# Binder mutations against a WYL domain-containing protein

The target was a WYL domain-containing protein from the Terrabacteria group.

Target sequence: MKTIAKPIEMISWTEEDGRIHPVKFKITTHEGERQVYRVLQIYTTELDRVAGNKVYRFTCEIAINAMIKLCEIRYDLDSCRWVLFKI

Starting minibinder: NNDIPEGIFLRVAYDRDRGRYVIELSDSASGEIEELAALFKDEFARIKAAAPDALIFIHVGDYIFLFTTDGELLSQRDLNQ

This is the structural model for those sequences.
Amino acid sequence: MKTIAKPIEMISWTEEDGRIHPVKFKITTHEGERQVYRVLQIYTTELDRVAGNKVYRFTCEIAINAMIKLCEIRYDLDSCRWVLFKI
Amino acid sequence: NNDIPEGIFLRVAYDRDRGRYVIELSDSASGEIEELAALFKDEFARIKAAAPDALIFIHVGDYIFLFTTDGELLSQRDLNQ
């Protein structure tokens, strides 16, 4: 997987116990193209500290167009921002 | 809370005439917001079917919107404030 660290717009939901489910996200490329990704499956969810911030790391299978890929999505609990970190 | 983000407001409502949920914008000054509303509207129905009591978060630009699965807006936050 290649590190891209792009900010993303995300729809997610949470269970009563606080478990987070990323569902679908969007990236706009530098050419202005909008790319939509659907999270198909979450393989792992890890909570790490990165430079003093608490960060959830989701290793996921995603669909983009007709392709299926592995990626890493991150949610920074301090900044409350989603990032597509690796794809 | 009286702090509604300026220029951006997403609302999810049940449209009885169409028999489905729709996402409406209170301010359509940006085409990006309309596209995001269309992108996310189908997910409310899917999440409601799987987890009707879930809380739905939409992260858009510098804003977080919190909804029920029925599309009731519970809270919104400007991350730059």

All structures and binding outcomes here were computed, not measured.

Variant 1. G7N+A45D changed loop residue Gly7 and helix residue Ala45 of the binder, neither in steady contact with the target. Upon mutation, the complex was predicted to form far more readily, and this became the baseline. Asn7 made a backbone hydrogen bond to target Arg34, binder His59 gained one to the backbone of target Cys80, and Asp45 made no lasting contact. The new bonds may have helped, but neither mutation was tested alone.

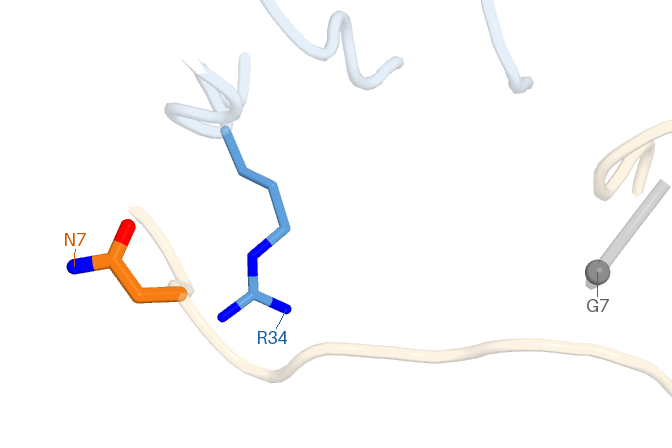
G7N near target Arg34, old binder laid onto the new pose, with the old side chain gray, the new one orange and target residues blue. These views use one predicted model apiece and draw its polar contacts as dashes; a bond that most other predictions lack is treated as absent in the text.

Variant 2. A51S+F57L altered loop residue Ala51, which rested on target Trp13, and strand residue Phe57, which paired backbones with target Ser12 and touched Thr14. Predicted binding stayed put, as did the baseline. Ser51 still met Trp13, and Leu57 lost Thr14 but kept the pairing, which probably did not require an aromatic side chain.

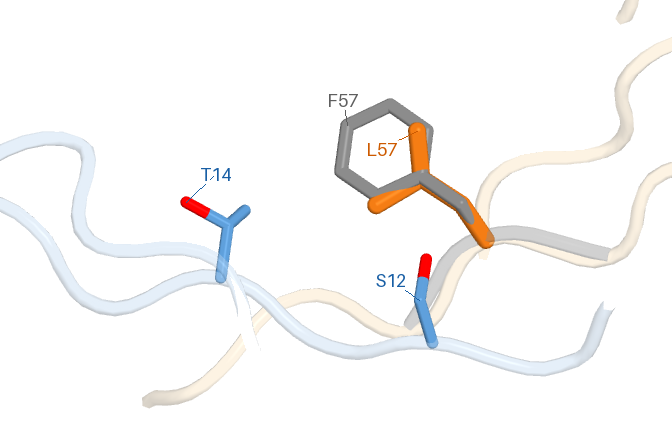
F57L with target Ser12 and Thr14.

Variant 3. A51S+D53N+F57L repeated that pair and also neutralized loop residue Asp53, which lay near the like charge of target Glu16. Computation placed it about level with the baseline, which was kept. Asn53 settled against Glu16, while binder Phe44 lost target Ile11. Removing the repulsion apparently brought little net benefit.

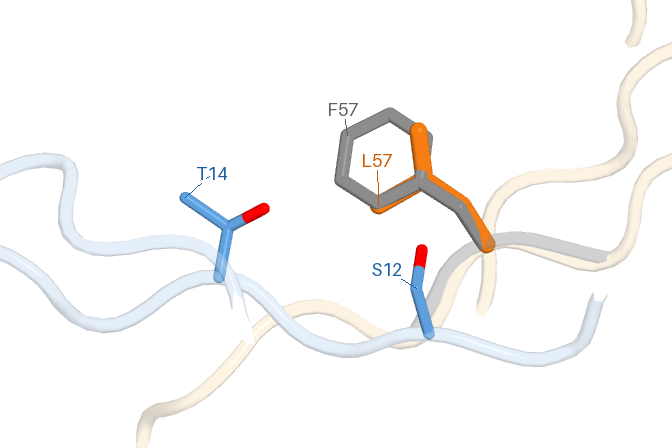
F57L beside target Ser12 and Thr14.

Variant 4. L55A+L79N replaced strand residue Leu55, backbone-bonded to target Thr14, and loop residue Leu79, which lay against target Cys80 and Arg81. Judged against the baseline, the predicted hold was far looser, and the pair was dropped. No reliable pose emerged. Both mutations removed hydrophobic bulk, which may have supported the interface or the binder's fold.

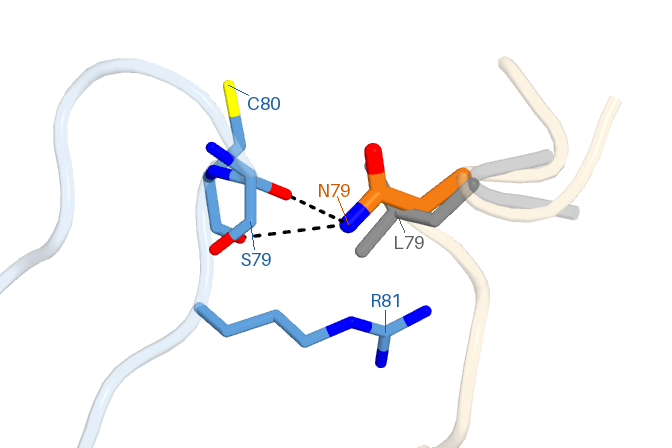
L79N with target Ser79, Cys80 and Arg81.

Variant 5. F9E+I47W changed loop residue Phe9, which leaned on target Arg34, and helix residue Ile47, which met target Trp13. With these mutations, the complex was predicted to form far less readily, so the baseline stood. The binder could not be placed with confidence. Tryptophan may have crowded Trp13, or glutamate may have been a poor substitute for the ring at position 9.

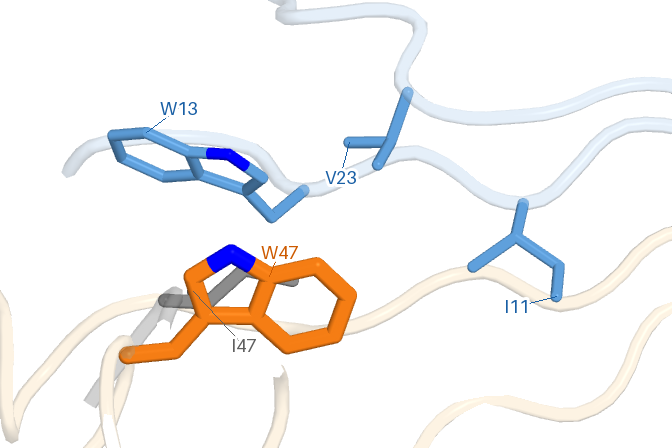
I47W with target Ile11, Trp13 and Val23.

Variant 6. P5I+I8T changed two loop residues: Pro5, without steady target contact, and Ile8, backbone-bonded to target Arg34. Predicted binding went down, and neither was kept. Neither new residue engaged the target, and binder Phe9 also lost Arg34. Exchanging a rigid proline and a hydrophobic isoleucine may have rearranged the loop.

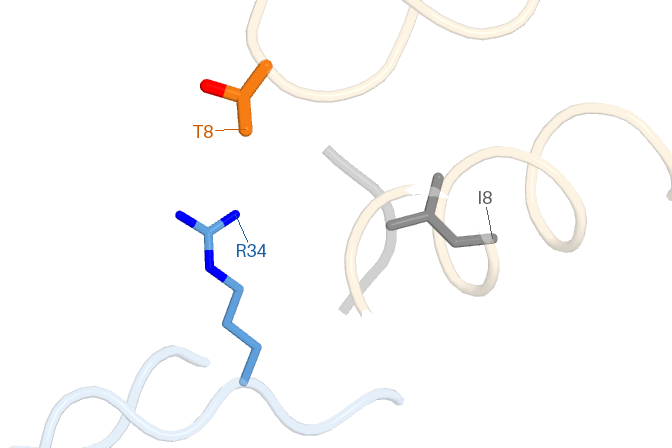
I8T near target Arg34, with the old binder laid onto the new pose.

Variant 7. E43D+L79R shortened helix residue Glu43, which touched target Ile11 and Val23 and formed a salt bridge with Lys24, and replaced Leu79 beside target Cys80 and Arg81. The prediction fell far below the baseline, which remained. Asp43 kept the bridge and Ile11 but lost Val23, and Arg79 made no steady contact. Shorter reach at 43 and a positive charge near Arg81 were both plausible costs.

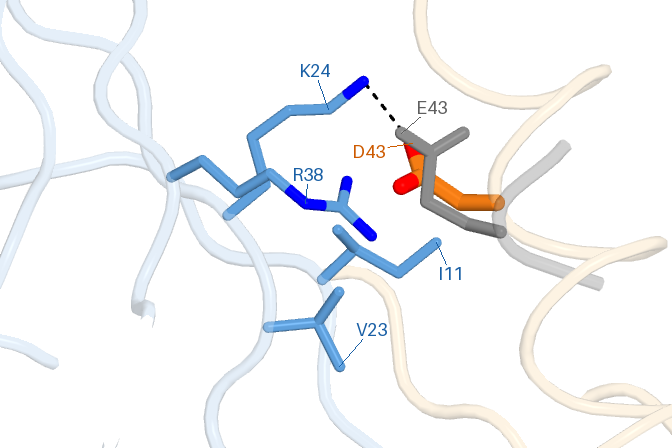
E43D with target Ile11, Val23, Lys24 and Arg38.

Variant 8. N2I+I47F+F57R changed Asn2, a loop residue without steady contact, Ile47 on target Trp13, and Phe57 at target Ser12 and Thr14. The modelled hold was far looser than the baseline's, and the set was discarded. No dependable pose was found. As in variant 5, an aromatic at 47 may have been too bulky, although the charge at 57 could also have been responsible.

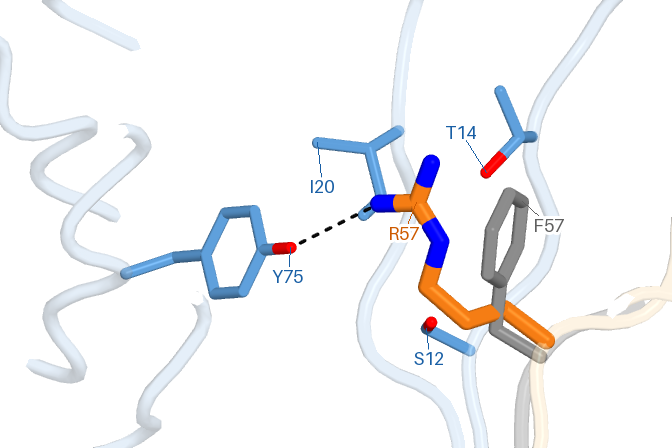
F57R with target Ser12, Thr14, Ile20 and Tyr75.

Variant 9. D3N+E43H+I64Q altered non-contacting loop residue Asp3, Glu43 with its bridge to target Lys24, and strand residue Ile64, which grazed target Cys80. Upon mutation, the complex was expected to form far less readily, leaving the baseline unchanged. The pose was too uncertain to interpret. Histidine lacked the negative charge for the bridge, and glutamine may have unsettled the binder's sheet.

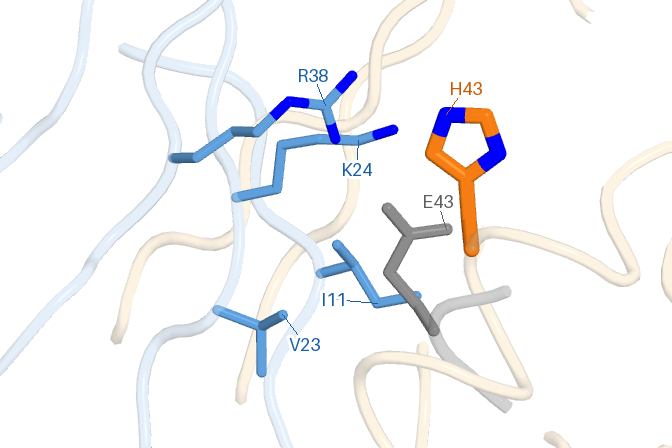
E43H with target Ile11, Val23, Lys24 and Arg38, the variant laid onto the earlier design's pose.

Variant 10. F40Y+D53N+F57L changed helix residue Phe40, which lay against target Ile11 and Lys24, Asp53 near target Glu16, and Phe57 at target Ser12 and Thr14. Predicted binding went up, and this became the baseline. Tyr40 kept both contacts and reached target Lys26, Asn53 had no steady contact, and Leu57 retained Ser12 and Thr14. Binder Val60 also met target Glu9. A hydroxyl-tipped ring plausibly suited the lysine-flanked patch, but no variant isolated F40Y.

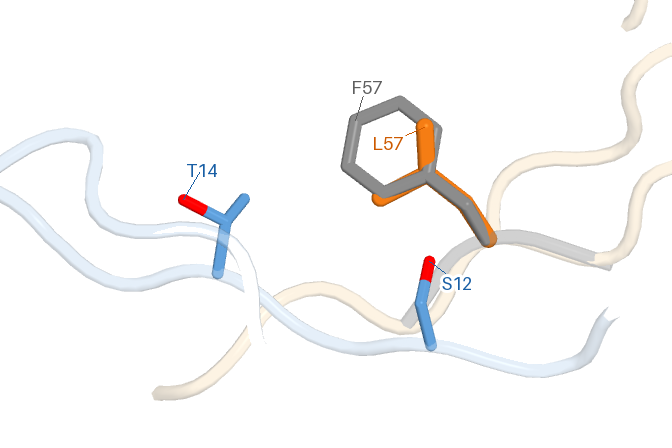
F57L next to target Ser12 and Thr14.

Variant 11. L57I+D62E+L79E changed Leu57 at target Ser12 and Thr14, loop residue Asp62, salt-bridged to target Arg81, and Leu79 on target Cys80 and Arg81. Computation put it below the baseline, so it was set aside. Ile57 kept only the backbone pairing, Glu62 merely brushed Arg81, and Glu79 made no steady contact. Fit around Arg81 seemed to matter more than added negative charge.

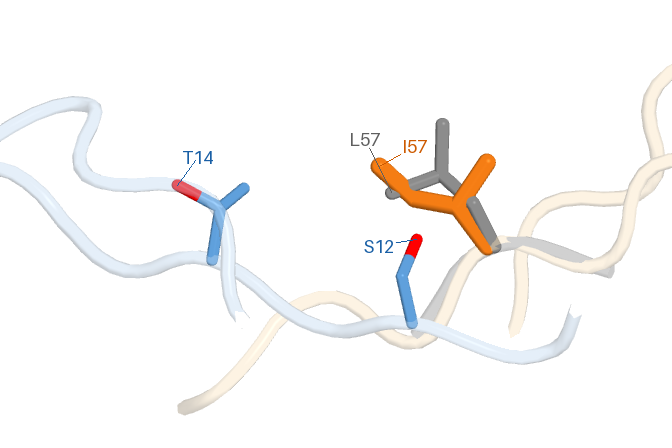
L57I with target Ser12 and Thr14.

Variant 12. S26Y+I33D+A51S altered loop residue Ser26 and helix residue Ile33, neither steadily touching the target, and Ala51 on target Trp13. Against the baseline, the predicted hold was looser, and none was retained. Positions 26 and 33 stayed unengaged and Ser51 kept Trp13, but binder Tyr40 lost target Ile11 and Lys24, and Glu43 lost Ile11. Since A51S had been tolerated before, the other mutations may have displaced the helix indirectly.

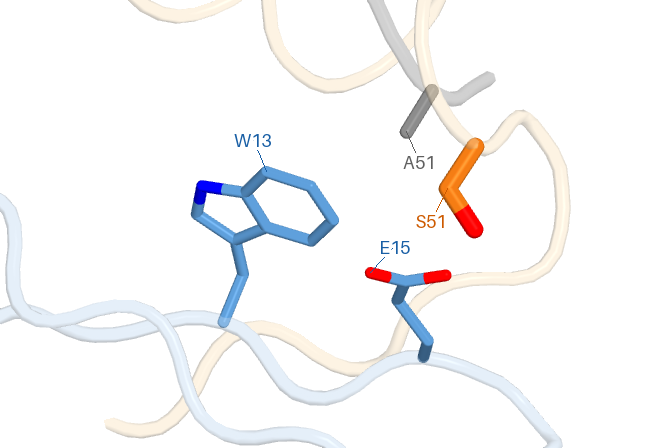
A51S with target Trp13 and Glu15.

Variant 13. N1Q+A51S+L66T changed terminal Asn1 and strand residue Leu66, both without steady target contact, and again Ala51 on target Trp13. The complex was predicted to form about as readily, and the baseline stayed. Ser51 kept Trp13, and the other two remained off the interface, probably explaining the tolerance. New contacts from the binder's N-terminal loop, including a Glu6 salt bridge to target Lys24, brought no evident gain.

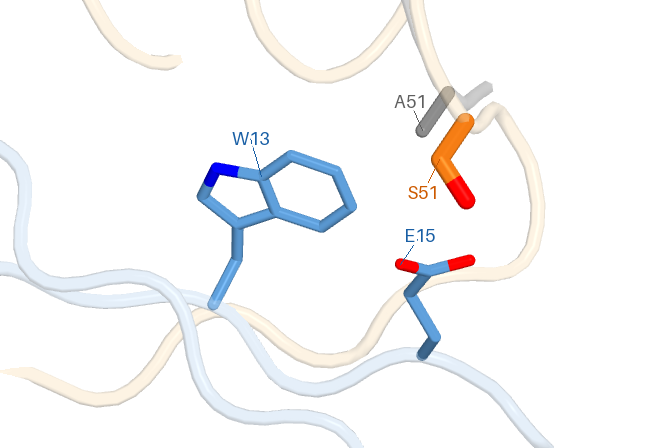
A51S beside target Trp13 and Glu15.

Variant 14. I64V+L79Y trimmed Ile64, in light contact with target Cys80, and enlarged Leu79, which met target Cys80 and Arg81. Predicted binding went down, and the baseline was kept. Val64 still skimmed Cys80, but Tyr79 had no lasting contact. Like the charged replacements, the ring apparently could not reproduce leucine's fit.

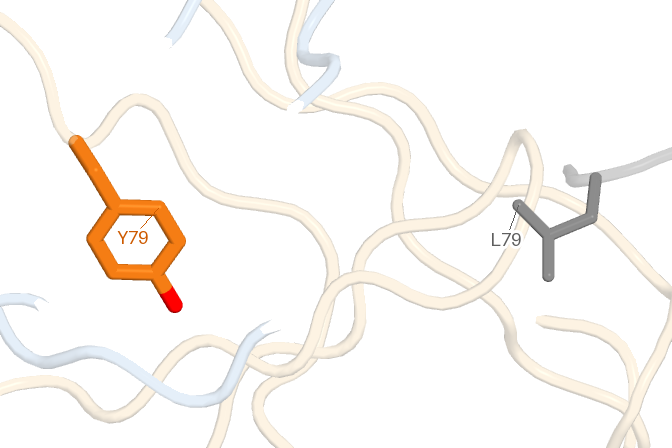
L79Y, with the old binder laid onto the new pose and no target residue close enough to draw.

Variant 15. I4L+I56T+I64L replaced non-contacting loop residue Ile4, strand residue Ile56 on target Ile11, and Ile64 at the edge of target Cys80. The prediction landed far below the baseline, and the set was dropped. No trustworthy pose resulted. Threonine put a hydroxyl into the hydrophobic cluster around Ile11, a plausible but unisolated cause.

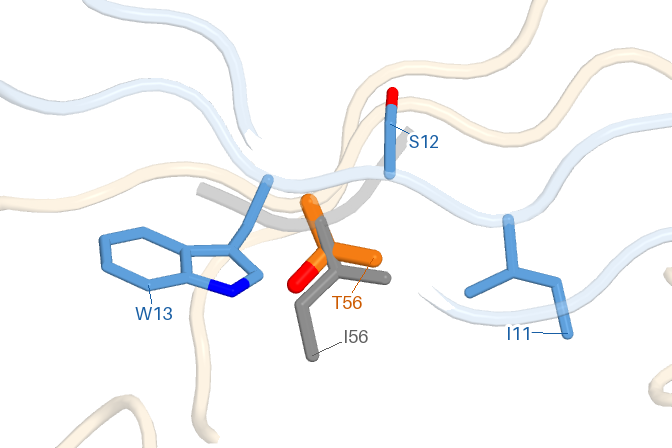
I56T with target Ile11, Ser12 and Trp13.

Variant 16. F44Q+L55F changed helix residue Phe44, which covered target Ile11, and Leu55, backbone-bonded to target Thr14. The modelled hold was far looser than that of the baseline, which stood. Phe55 kept its bond, but Gln44 left the target, the pose shifted, and binder Ile56 and Ile58 also lost Ile11. The polar substitution may have broken up the cluster, with the bulk at 55 possibly contributing.

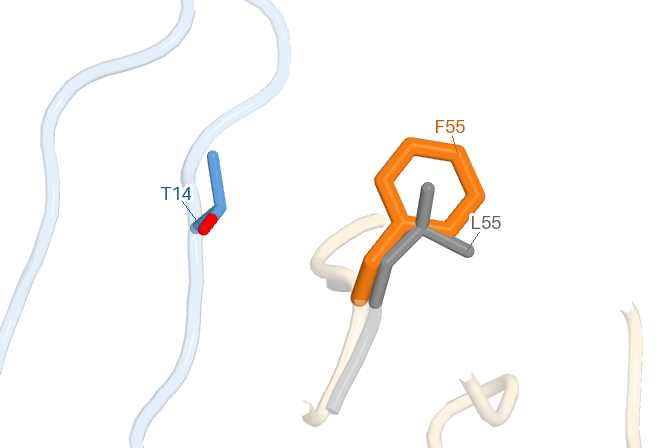
L55F with target Thr14.

Variant 17. Y40Q+E43D+L57F altered Tyr40 on target Ile11, Lys24 and Lys26, Glu43 on target Ile11 and Lys24, and Leu57 at target Ser12 and Thr14. Upon mutation, the complex was predicted to form less readily, so the baseline remained. Gln40 only grazed Lys24, Asp43 kept just its salt bridge, and Phe57 retained both contacts. Binder Phe44 and Ile56 also lost Ile11, suggesting that reduced cover there was the cost.

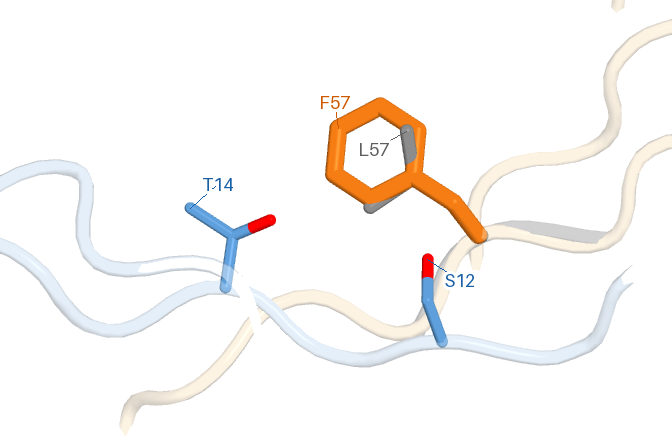
L57F with target Ser12 and Thr14.

The best design was variant 10, carrying G7N+F40Y+A45D+D53N+F57L. It had a confidently modelled interface and far better predicted binding than the start.

Final sequence: NNDIPENIFLRVAYDRDRGRYVIELSDSASGEIEELAALYKDEFDRIKAAAPNALILIHVGDYIFLFTTDGELLSQRDLNQ

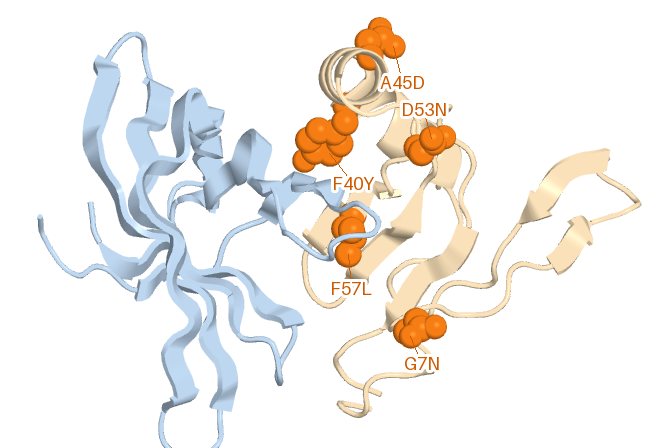
The final complex, with the target pale blue, the binder pale orange and side chains differing from the start as orange spheres.

The predictions favored a binder strand paired along the target's sheet, with backbone bonds from positions 55, 57 and 59 to target Thr14, Ser12 and Met10. Leucine or phenylalanine served at 57, and His59 added hydrogen bonds to target Tyr75 and Trp82. They also favored hydrophobic cover of target Ile11 by binder Phe44, Ile56, Ile58 and a ring at 40, tyrosine in the best design. Binder Glu43 had both the length to touch Ile11 and the charge to bridge target Lys24. Target Trp13 was best met by binder Ile47 and small residues at 51 and 54, and the Cys80–Arg81 region by binder Leu79 and Asp62.

The predictions disfavored variants with polar residues at 44 or 56, glutamine at 40, aromatics at 47, arginine at 57, or any tested replacement of Glu43, Leu55 or Leu79. These mutations always came with others, so their individual costs remained inferences.